# A nanobody against the strands and helical flank of a Pseudomonas protease

The surface covered by this nanobody consisted of a set of β-strands, rich in glycine and aromatic residues, and an adjoining helical flank bearing charged side chains. It belonged to membrane-associated Zn-dependent protease 1 from Pseudomonas, of which the sequence here may be a single domain.

Target sequence: MQSWAAGELHLNFHMGGSTNGSGFVGGTLINTGDEPVAHSYLVVTLLDAQCRPLRSVMESFDSIAAGQERSFRIAVGSDLKRYRLLSIKGFDAEGFELVAVDDSEAILKAREAEERAYCAQGKRSAAS

Starting nanobody: QVQLQESGGGLVQAGGSLRLSCAASGSTSSIASTDWDRQAPGKQRELVATISSSGNTFYADSVKGRFTISRDNAKNTVYLQMNSLKPEDTAVYYCNAAESLYTFGDDKYWGQGTQVTVSS

This is the structural model for those sequences.
Amino acid sequence: MQSWAAGELHLNFHMGGSTNGSGFVGGTLINTGDEPVAHSYLVVTLLDAQCRPLRSVMESFDSIAAGQERSFRIAVGSDLKRYRLLSIKGFDAEGFELVAVDDSEAILKAREAEERAYCAQGKRSAAS
Amino acid sequence: QVQLQESGGGLVQAGGSLRLSCAASGSTSSIASTDWDRQAPGKQRELVATISSSGNTFYADSVKGRFTISRDNAKNTVYLQMNSLKPEDTAVYYCNAAESLYTFGDDKYWGQGTQVTVSS
Repeated sequence: MQSWAAGELHLNFHMGGSTNGSGFVGGTLINTGDEPVAHSYLVVTLLDAQCRPLRSVMESFDSIAAGQERSFRIAVGSDLKRYRLLSIKGFDAEGFELVAVDDSEAILKAREAEERAYCAQGKRSAAS
Repeated sequence: QVQLQESGGGLVQAGGSLRLSCAASGSTSSIASTDWDRQAPGKQRELVATISSSGNTFYADSVKGRFTISRDNAKNTVYLQMNSLKPEDTAVYYCNAAESLYTFGDDKYWGQGTQVTVSS
């Protein structure tokens, strides 16, 4: 019988948060596959008020068992306005790359015009 | 413009339950996410739970399995069901809403907060 059981990494959800002025990117990784995701990482690009890239931050994760969730909180510092997901990667125990998907990507694309308006608004303070 | 009103706080014994409500009014169709944060006296404010407009949720590790965030779209209300409460859960709970998922803090609308006190 030929069946290629594999891990499959999903970034189910991610969002920005702040605690006492210190920002973080939080979210949930889910392995929807039938085998472990032995190693994985996320890279986010931090943006200023005009949505210009400032720097990137990487967070890596140990094994995520089949069907298991992993909540995360990536500390990113203060005085940041926005971020974008740059990369998501997962690997099996032999080091081969697995399917890794940002499940929120369609949502981001659908809201791109609103996000651009948000960025433009940050450049030109609202009169009020 | 979005206005948020929390309710449902109070005094409860350890092991008990409470349900917080966050009613939103104004430009509610623009909300991308609604959060519950909490702040205990002398401590930093921390994120407790988030729900996106698409229904995705996120929880702090300290409350996972005990708290559930949910939304009633017909009432424009987000709930936080808090079970198995501990004295460490004592705090003022704030709801807040953002028009973008990918922003940090300053661009959110905040309610005034509701006190939760868990006695031993």

All structures and binding effects described here were computed, and none was measured. Numbering runs sequentially along each chain, without an antibody scheme. Each mutant was made from, and compared with, the best design so far, called the working design. Mutations always refer to the binder, whose variable loops are CDR1, CDR2 and CDR3.

## CDR3 between the strands and the helical flank

Y59Q/S100R changed two loops at once. Y59 in CDR2 had only grazed target S71, while S100 in CDR3 had hydrogen-bonded to target E115 and rested against Y118. With this pair, the predicted affinity fell. The mutant could not be placed reliably on the target, so its contacts were unknown. Arginine may have been too long for the serine's site, but neither mutation was tested alone.

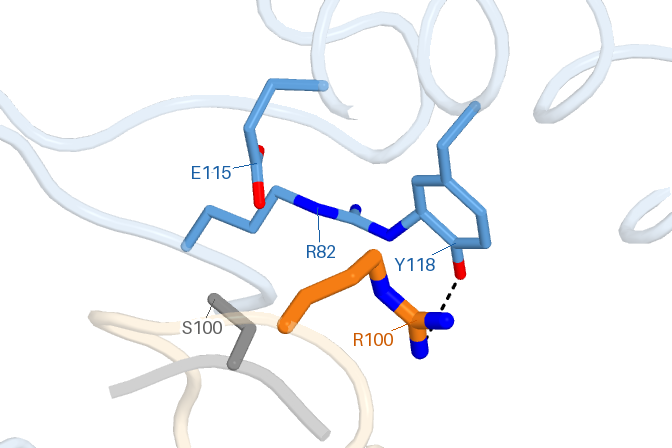
S100R near target R82, E115 and Y118, with the old side chain gray, the new one orange and target residues blue, as in all close-ups. In every panel, a dashed line is a polar contact in that particular model; only those that persist from model to model count as bonds in the text.

F104M replaced a CDR3 ring that had nestled among target G16, G23, F24, V25, V76 and L80 through Y83, while its backbone bonded to that of K81. The computed verdict was an impaired binder. No dependable binding geometry emerged. Methionine is hydrophobic but flexible, and probably filled this pocket less well than a flat, rigid ring.

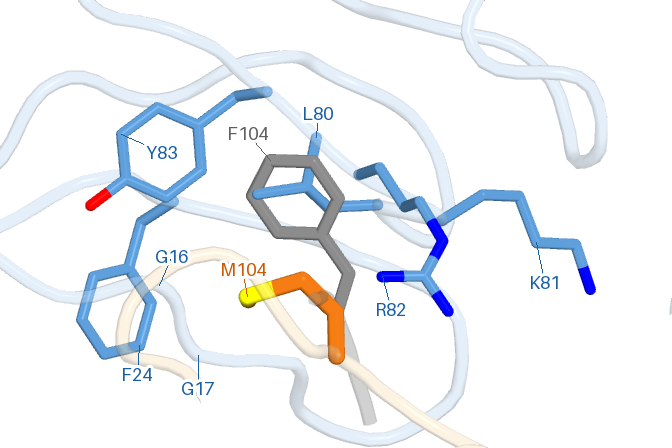
F104M with target G16, G17, F24 and L80 through Y83.

E99D shortened an acidic CDR3 residue whose backbone had hydrogen-bonded to target R111. The change amounted to a predicted loss for binding. The mutant's placement was uncertain, and the original contact, made through the backbone, did not explain the result.

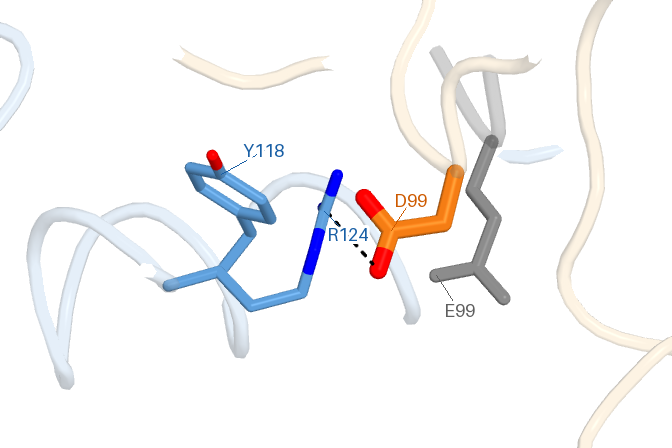
E99D with target Y118 and R124.

F104L put a branched aliphatic side chain in place of the ring lodged between target F24, L80 and Y83. With leucine there, the modelled affinity dropped. The complex was poorly defined. Taken with the methionine mutant, this suggested that the pocket needed the size or shape of phenylalanine as well as its hydrophobicity.

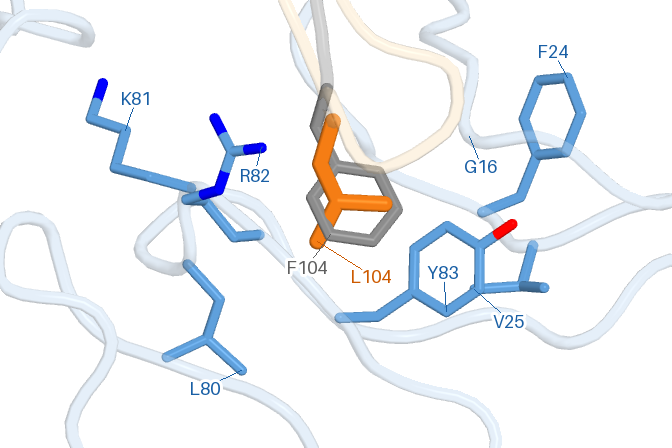
F104L with target G16, F24, V25 and L80 through Y83.

L101W enlarged a residue that had touched target F13 and shared a main-chain hydrogen bond with G16. This variant was judged a weaker binder in the prediction. Its contacts could not be assigned, but the bulky indole may have crowded a place where the two backbones met.

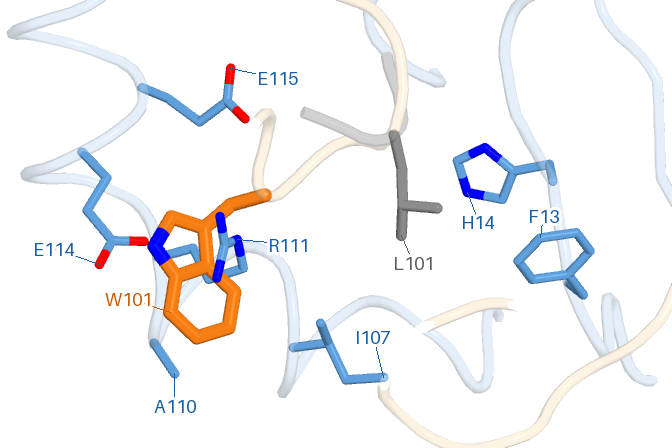
L101W laid onto the earlier design's pose, with target F13, H14, I107, A110, R111, E114 and E115.

## CDR2 over the strands

F58A removed a CDR2 ring that had lain across target F13, M15, G26 and G27. On the computed evidence, binding suffered. No trustworthy arrangement of the complex was found. Glycines leave a strand's surface open for a ring to lie on, and alanine was presumably too small to cover it.

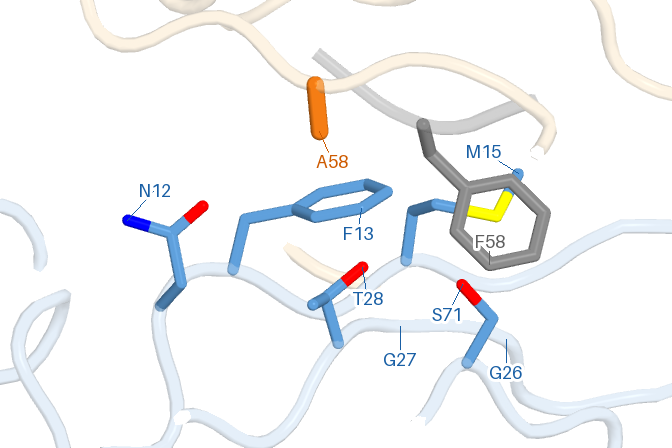
F58A with target N12, F13, M15, G26, G27, T28 and S71.

T50S/D107P altered T50, which had leaned on target F13, and CDR3 residue D107, which had formed a salt bridge with target R82 and touched Y118. With both mutations, the expected affinity declined. The binding mode was unresolved. Loss of a methyl group, loss of a charge or proline's restriction of the backbone could each have contributed.

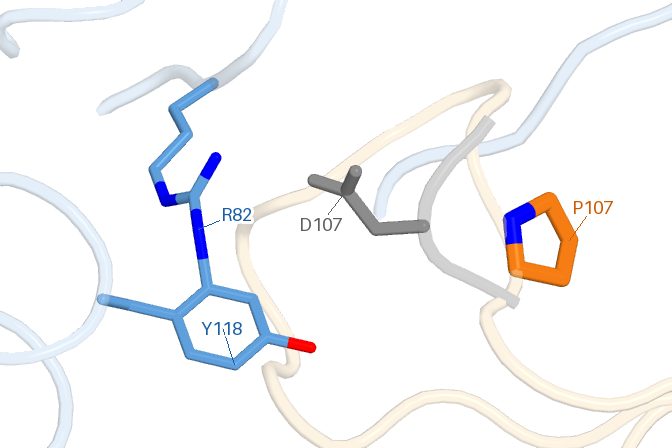
D107P laid onto the earlier design's pose, with target R82 and Y118.

T57Y introduced a large aromatic residue where threonine had merely brushed target F13. The verdict from modelling was a poorer binder. There was no reliable pose, and so slight an original contact offered no explanation. The β-branched threonine may have helped to maintain the local strand shape.

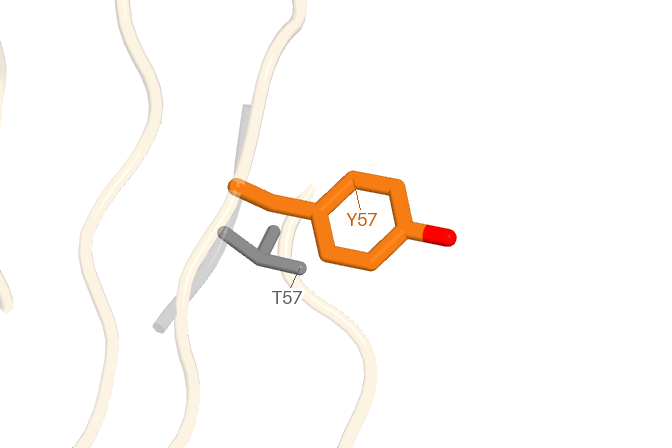
T57Y, with no target residue close enough to be drawn.

F58S/T103D exchanged the ring covering target F13, M15, G26 and G27, along with a CDR3 threonine at the fringe of target G16, G17, K81 and R82. The pair counted as a predicted setback for binding. New contacts could not be established. The result agreed with F58A in suggesting a need for the ring, although the aspartate might also have contributed. The starting nanobody remained the working design.

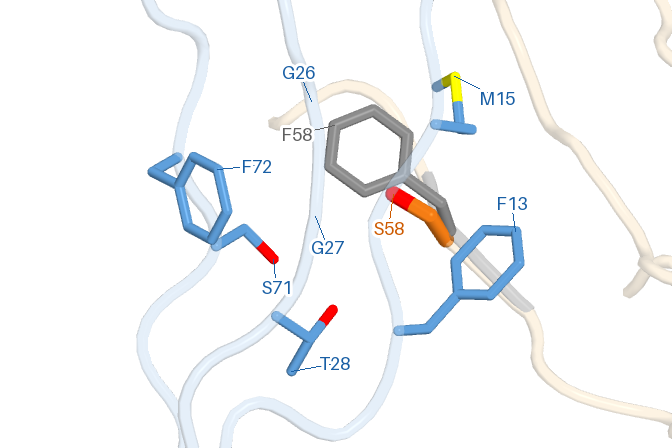
F58S laid onto the earlier design's pose, with target F13, M15, G26, G27, T28, S71 and F72.

## The helical flank and the F13 patch

A32E/G105N changed two small residues, A32 in CDR1 lightly touching target R111 and G105 in CDR3 lightly touching target S18. With these mutations, the predicted affinity stayed about where it was. E32 lay against target R111 and formed a salt bridge with it, but also approached the like charge of E114. N105 only skimmed target S18 and L80. Attraction and repulsion may have cancelled, and the pair was not kept.

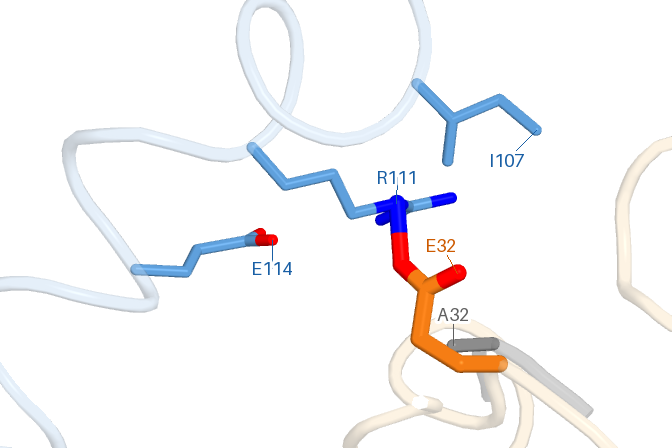
A32E with target I107, R111 and E114.

E99K reversed the charge of the residue whose backbone had bonded to target R111. The computed verdict was an improved binder, and it became the working design. K99 made only glancing contact with target R111 and E114, while binder S100 gained a hydrogen bond to target R82. A positive charge plausibly suited the neighbourhood of target E114 and E115 better than either glutamate or aspartate had.

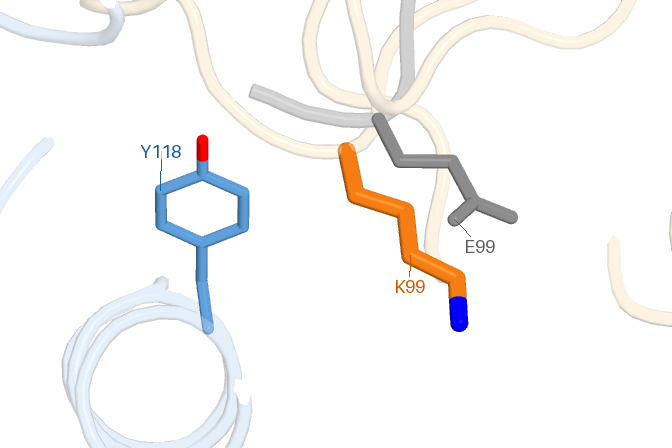
E99K with target Y118.

T50R placed a long, charged side chain where threonine had sat against target F13. It represented a large predicted loss for binding. The nanobody no longer had a well-defined position on the target. Arginine probably could not fit, or satisfy its charge, in this close hydrophobic contact.

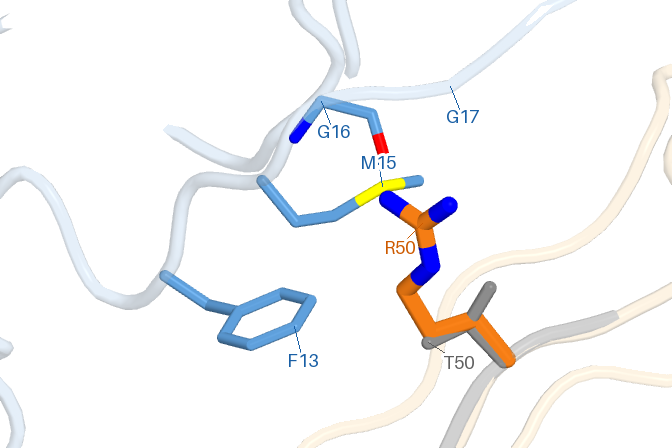
T50R laid onto the earlier design's pose, with target F13, M15, G16 and G17.

S30R/A32V changed two CDR1 residues that both met target R111 in the working design, S30 through a backbone hydrogen bond and A32 through packing. With this pair, the modelled affinity rose, and both mutations were carried forward. R30 formed a salt bridge with target E114, and V32 stayed against R111. Binder S100 gained contact with target Y118, while binder L101 traded its contacts with target F13, M15 and G16 for L108 and R111. A better fit to the helical flank was a likely cause, though neither mutation could be credited alone.

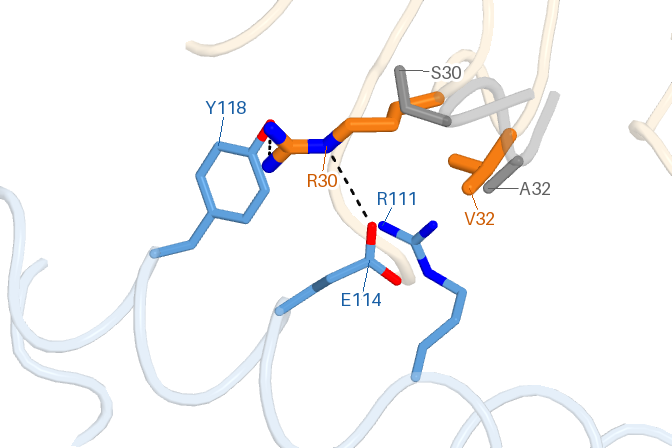
S30R/A32V with target R111, E114 and Y118.

## The strand at target N12 and F13

N56D turned a CDR2 amide lying against target F13 into a carboxylate of similar size. The prediction marked this variant as a severely impaired binder. D56 still touched target F13. Elsewhere, binder R30 gained contacts with target R111, while binder K99 and L101 lost theirs and binder S100 parted from target Y118. These shifts did not clearly explain so large an effect, which may have reflected the cost of drawing a carboxylate out of water beside an aromatic ring.

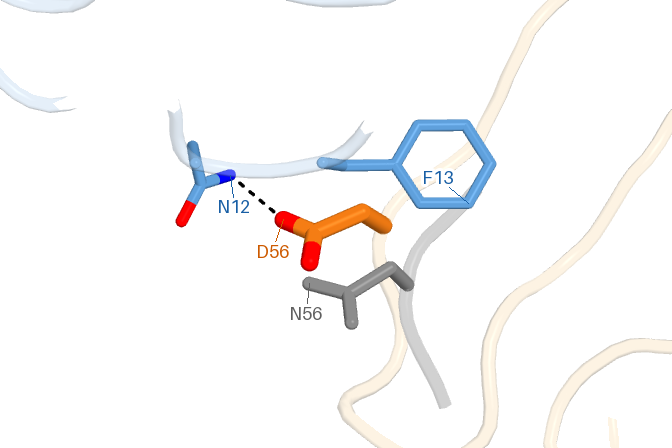
N56D with target N12 and F13.

N56K gave the same neighbour of target F13 a longer, positive side chain. This was a computed gain for binding, and it joined the working design. K56 lay along target N12 and F13 and hydrogen-bonded to N12. Binder R30 added contacts with target A110 and R111, although binder S100 and L101 lost some on the helical flank. Unlike aspartate, lysine could presumably offer the ring a hydrocarbon stem while carrying its charge out to a polar partner.

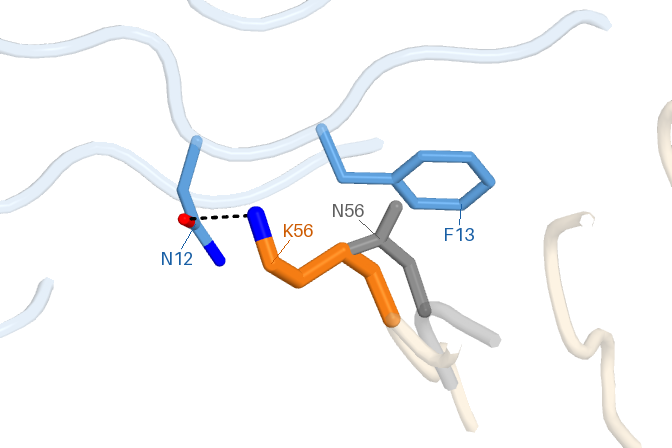
N56K with target N12 and F13.

## CDR1 and CDR3 across the two surfaces

R30W replaced an arginine that had paired with target E114 and hydrogen-bonded to A110 and R111, while lying against the like charge of R111. With tryptophan, the expected affinity was essentially unchanged, and R30 was retained. W30 scarcely reached target R111. The arginine's bonds therefore seemed to bring little net benefit, perhaps because repulsion and competition from water offset them.

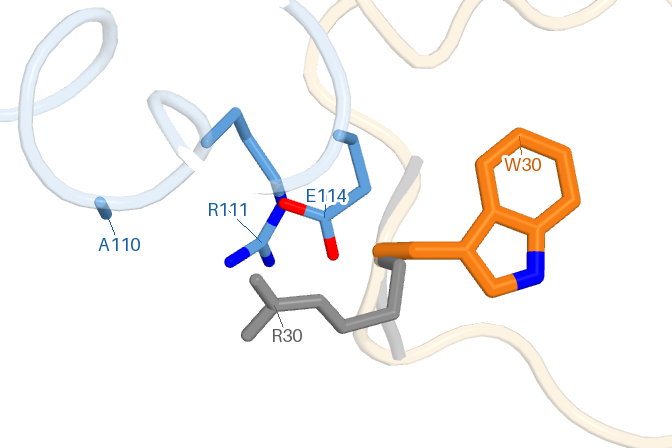
R30W with target A110, R111 and E114.

T103L substituted a hydrophobic side chain for a threonine that by now hydrogen-bonded to target R82. The modelled verdict was a much weaker binder. L103 pressed against target R82 and Y118, and binder D106 lost its salt bridge to the former and its hydrogen bond and packing with the latter. D106 paired with target K81 instead, and binder K108 bonded to the backbone of target G16. Leucine appeared to have disrupted a polar network that these new contacts could not replace.

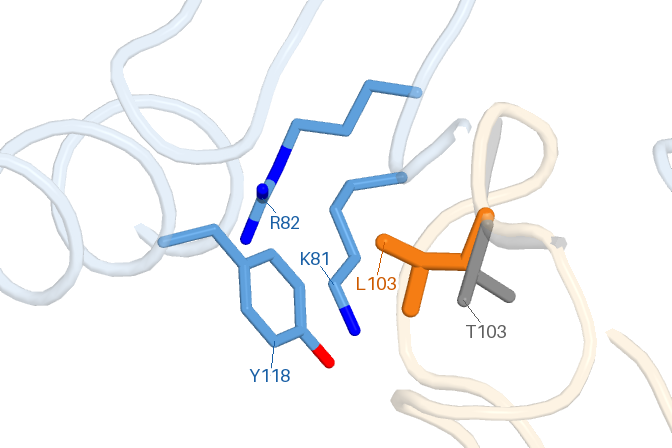
T103L with target K81, R82 and Y118.

S33R lengthened a CDR1 residue that had made no consistent contact with the target. The change came out as a predicted gain for binding and was kept. R33 reached target M15 and hydrogen-bonded to the backbone of G16. Binder R45 gained a main-chain bond with target N20, and binder K99 and Y102 settled against target E114 and R82, respectively. Arginine probably spanned a gap that serine had been too short to cross.

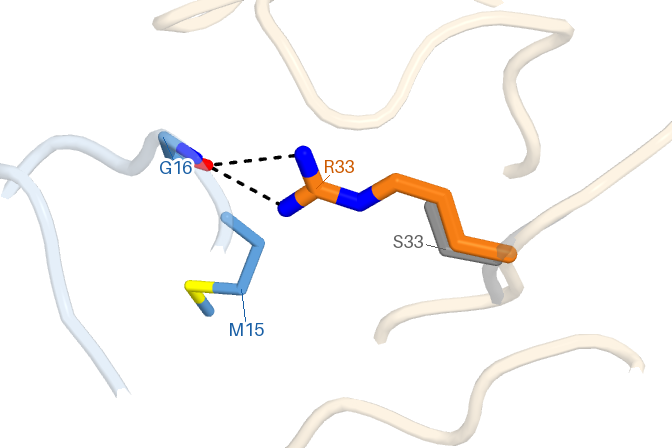
S33R with target M15 and G16.

## The interface as a whole

The best design carried S30R/A32V/S33R/N56K/E99K. It was predicted to bind far better than the starting nanobody, and its interface was modelled with confidence.

Final sequence: QVQLQESGGGLVQAGGSLRLSCAASGSTSRIVRTDWDRQAPGKQRELVATISSSGKTFYADSVKGRFTISRDNAKNTVYLQMNSLKPEDTAVYYCNAAKSLYTFGDDKYWGQGTQVTVSS

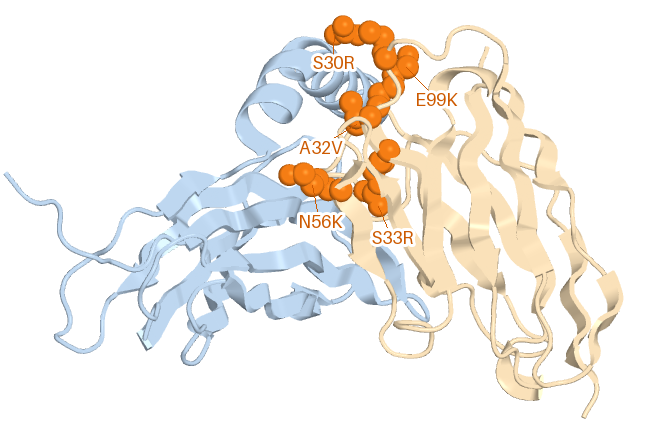
The whole final complex, with the target pale blue, the binder pale orange and side chains that differ from the start as orange spheres.

The predictions favored an interface carried by hydrophobic residues present from the start. Binder F104 filled the pocket around target F24, L80 and Y83, and binder F58 covered target F13, M15, G26 and G27. Both positions did best with the ring intact. Binder T50 and L101 supplied compact packing on target F13 and M15, and in the final model L101 again bonded to the backbone of target G16.

Around this core, the predictions favored long, positive side chains on the binder: arginine at 33 to reach the target backbone, lysine at 56 beside target N12, and lysine at 99 near target E114. R30 and V32 helped as a pair, although tryptophan served about equally well at 30. Binder T103, D106 and D107 were best left as short polar or acidic partners for target R82 and Y118, and binder S100 as a partner for target E115.

The changes to avoid, by these predictions, were nonaromatic replacements at 58 or 104, large rings at 57 or 101, and aspartate at 99. The heaviest computed penalties came from arginine at 50, aspartate at 56 and leucine at 103.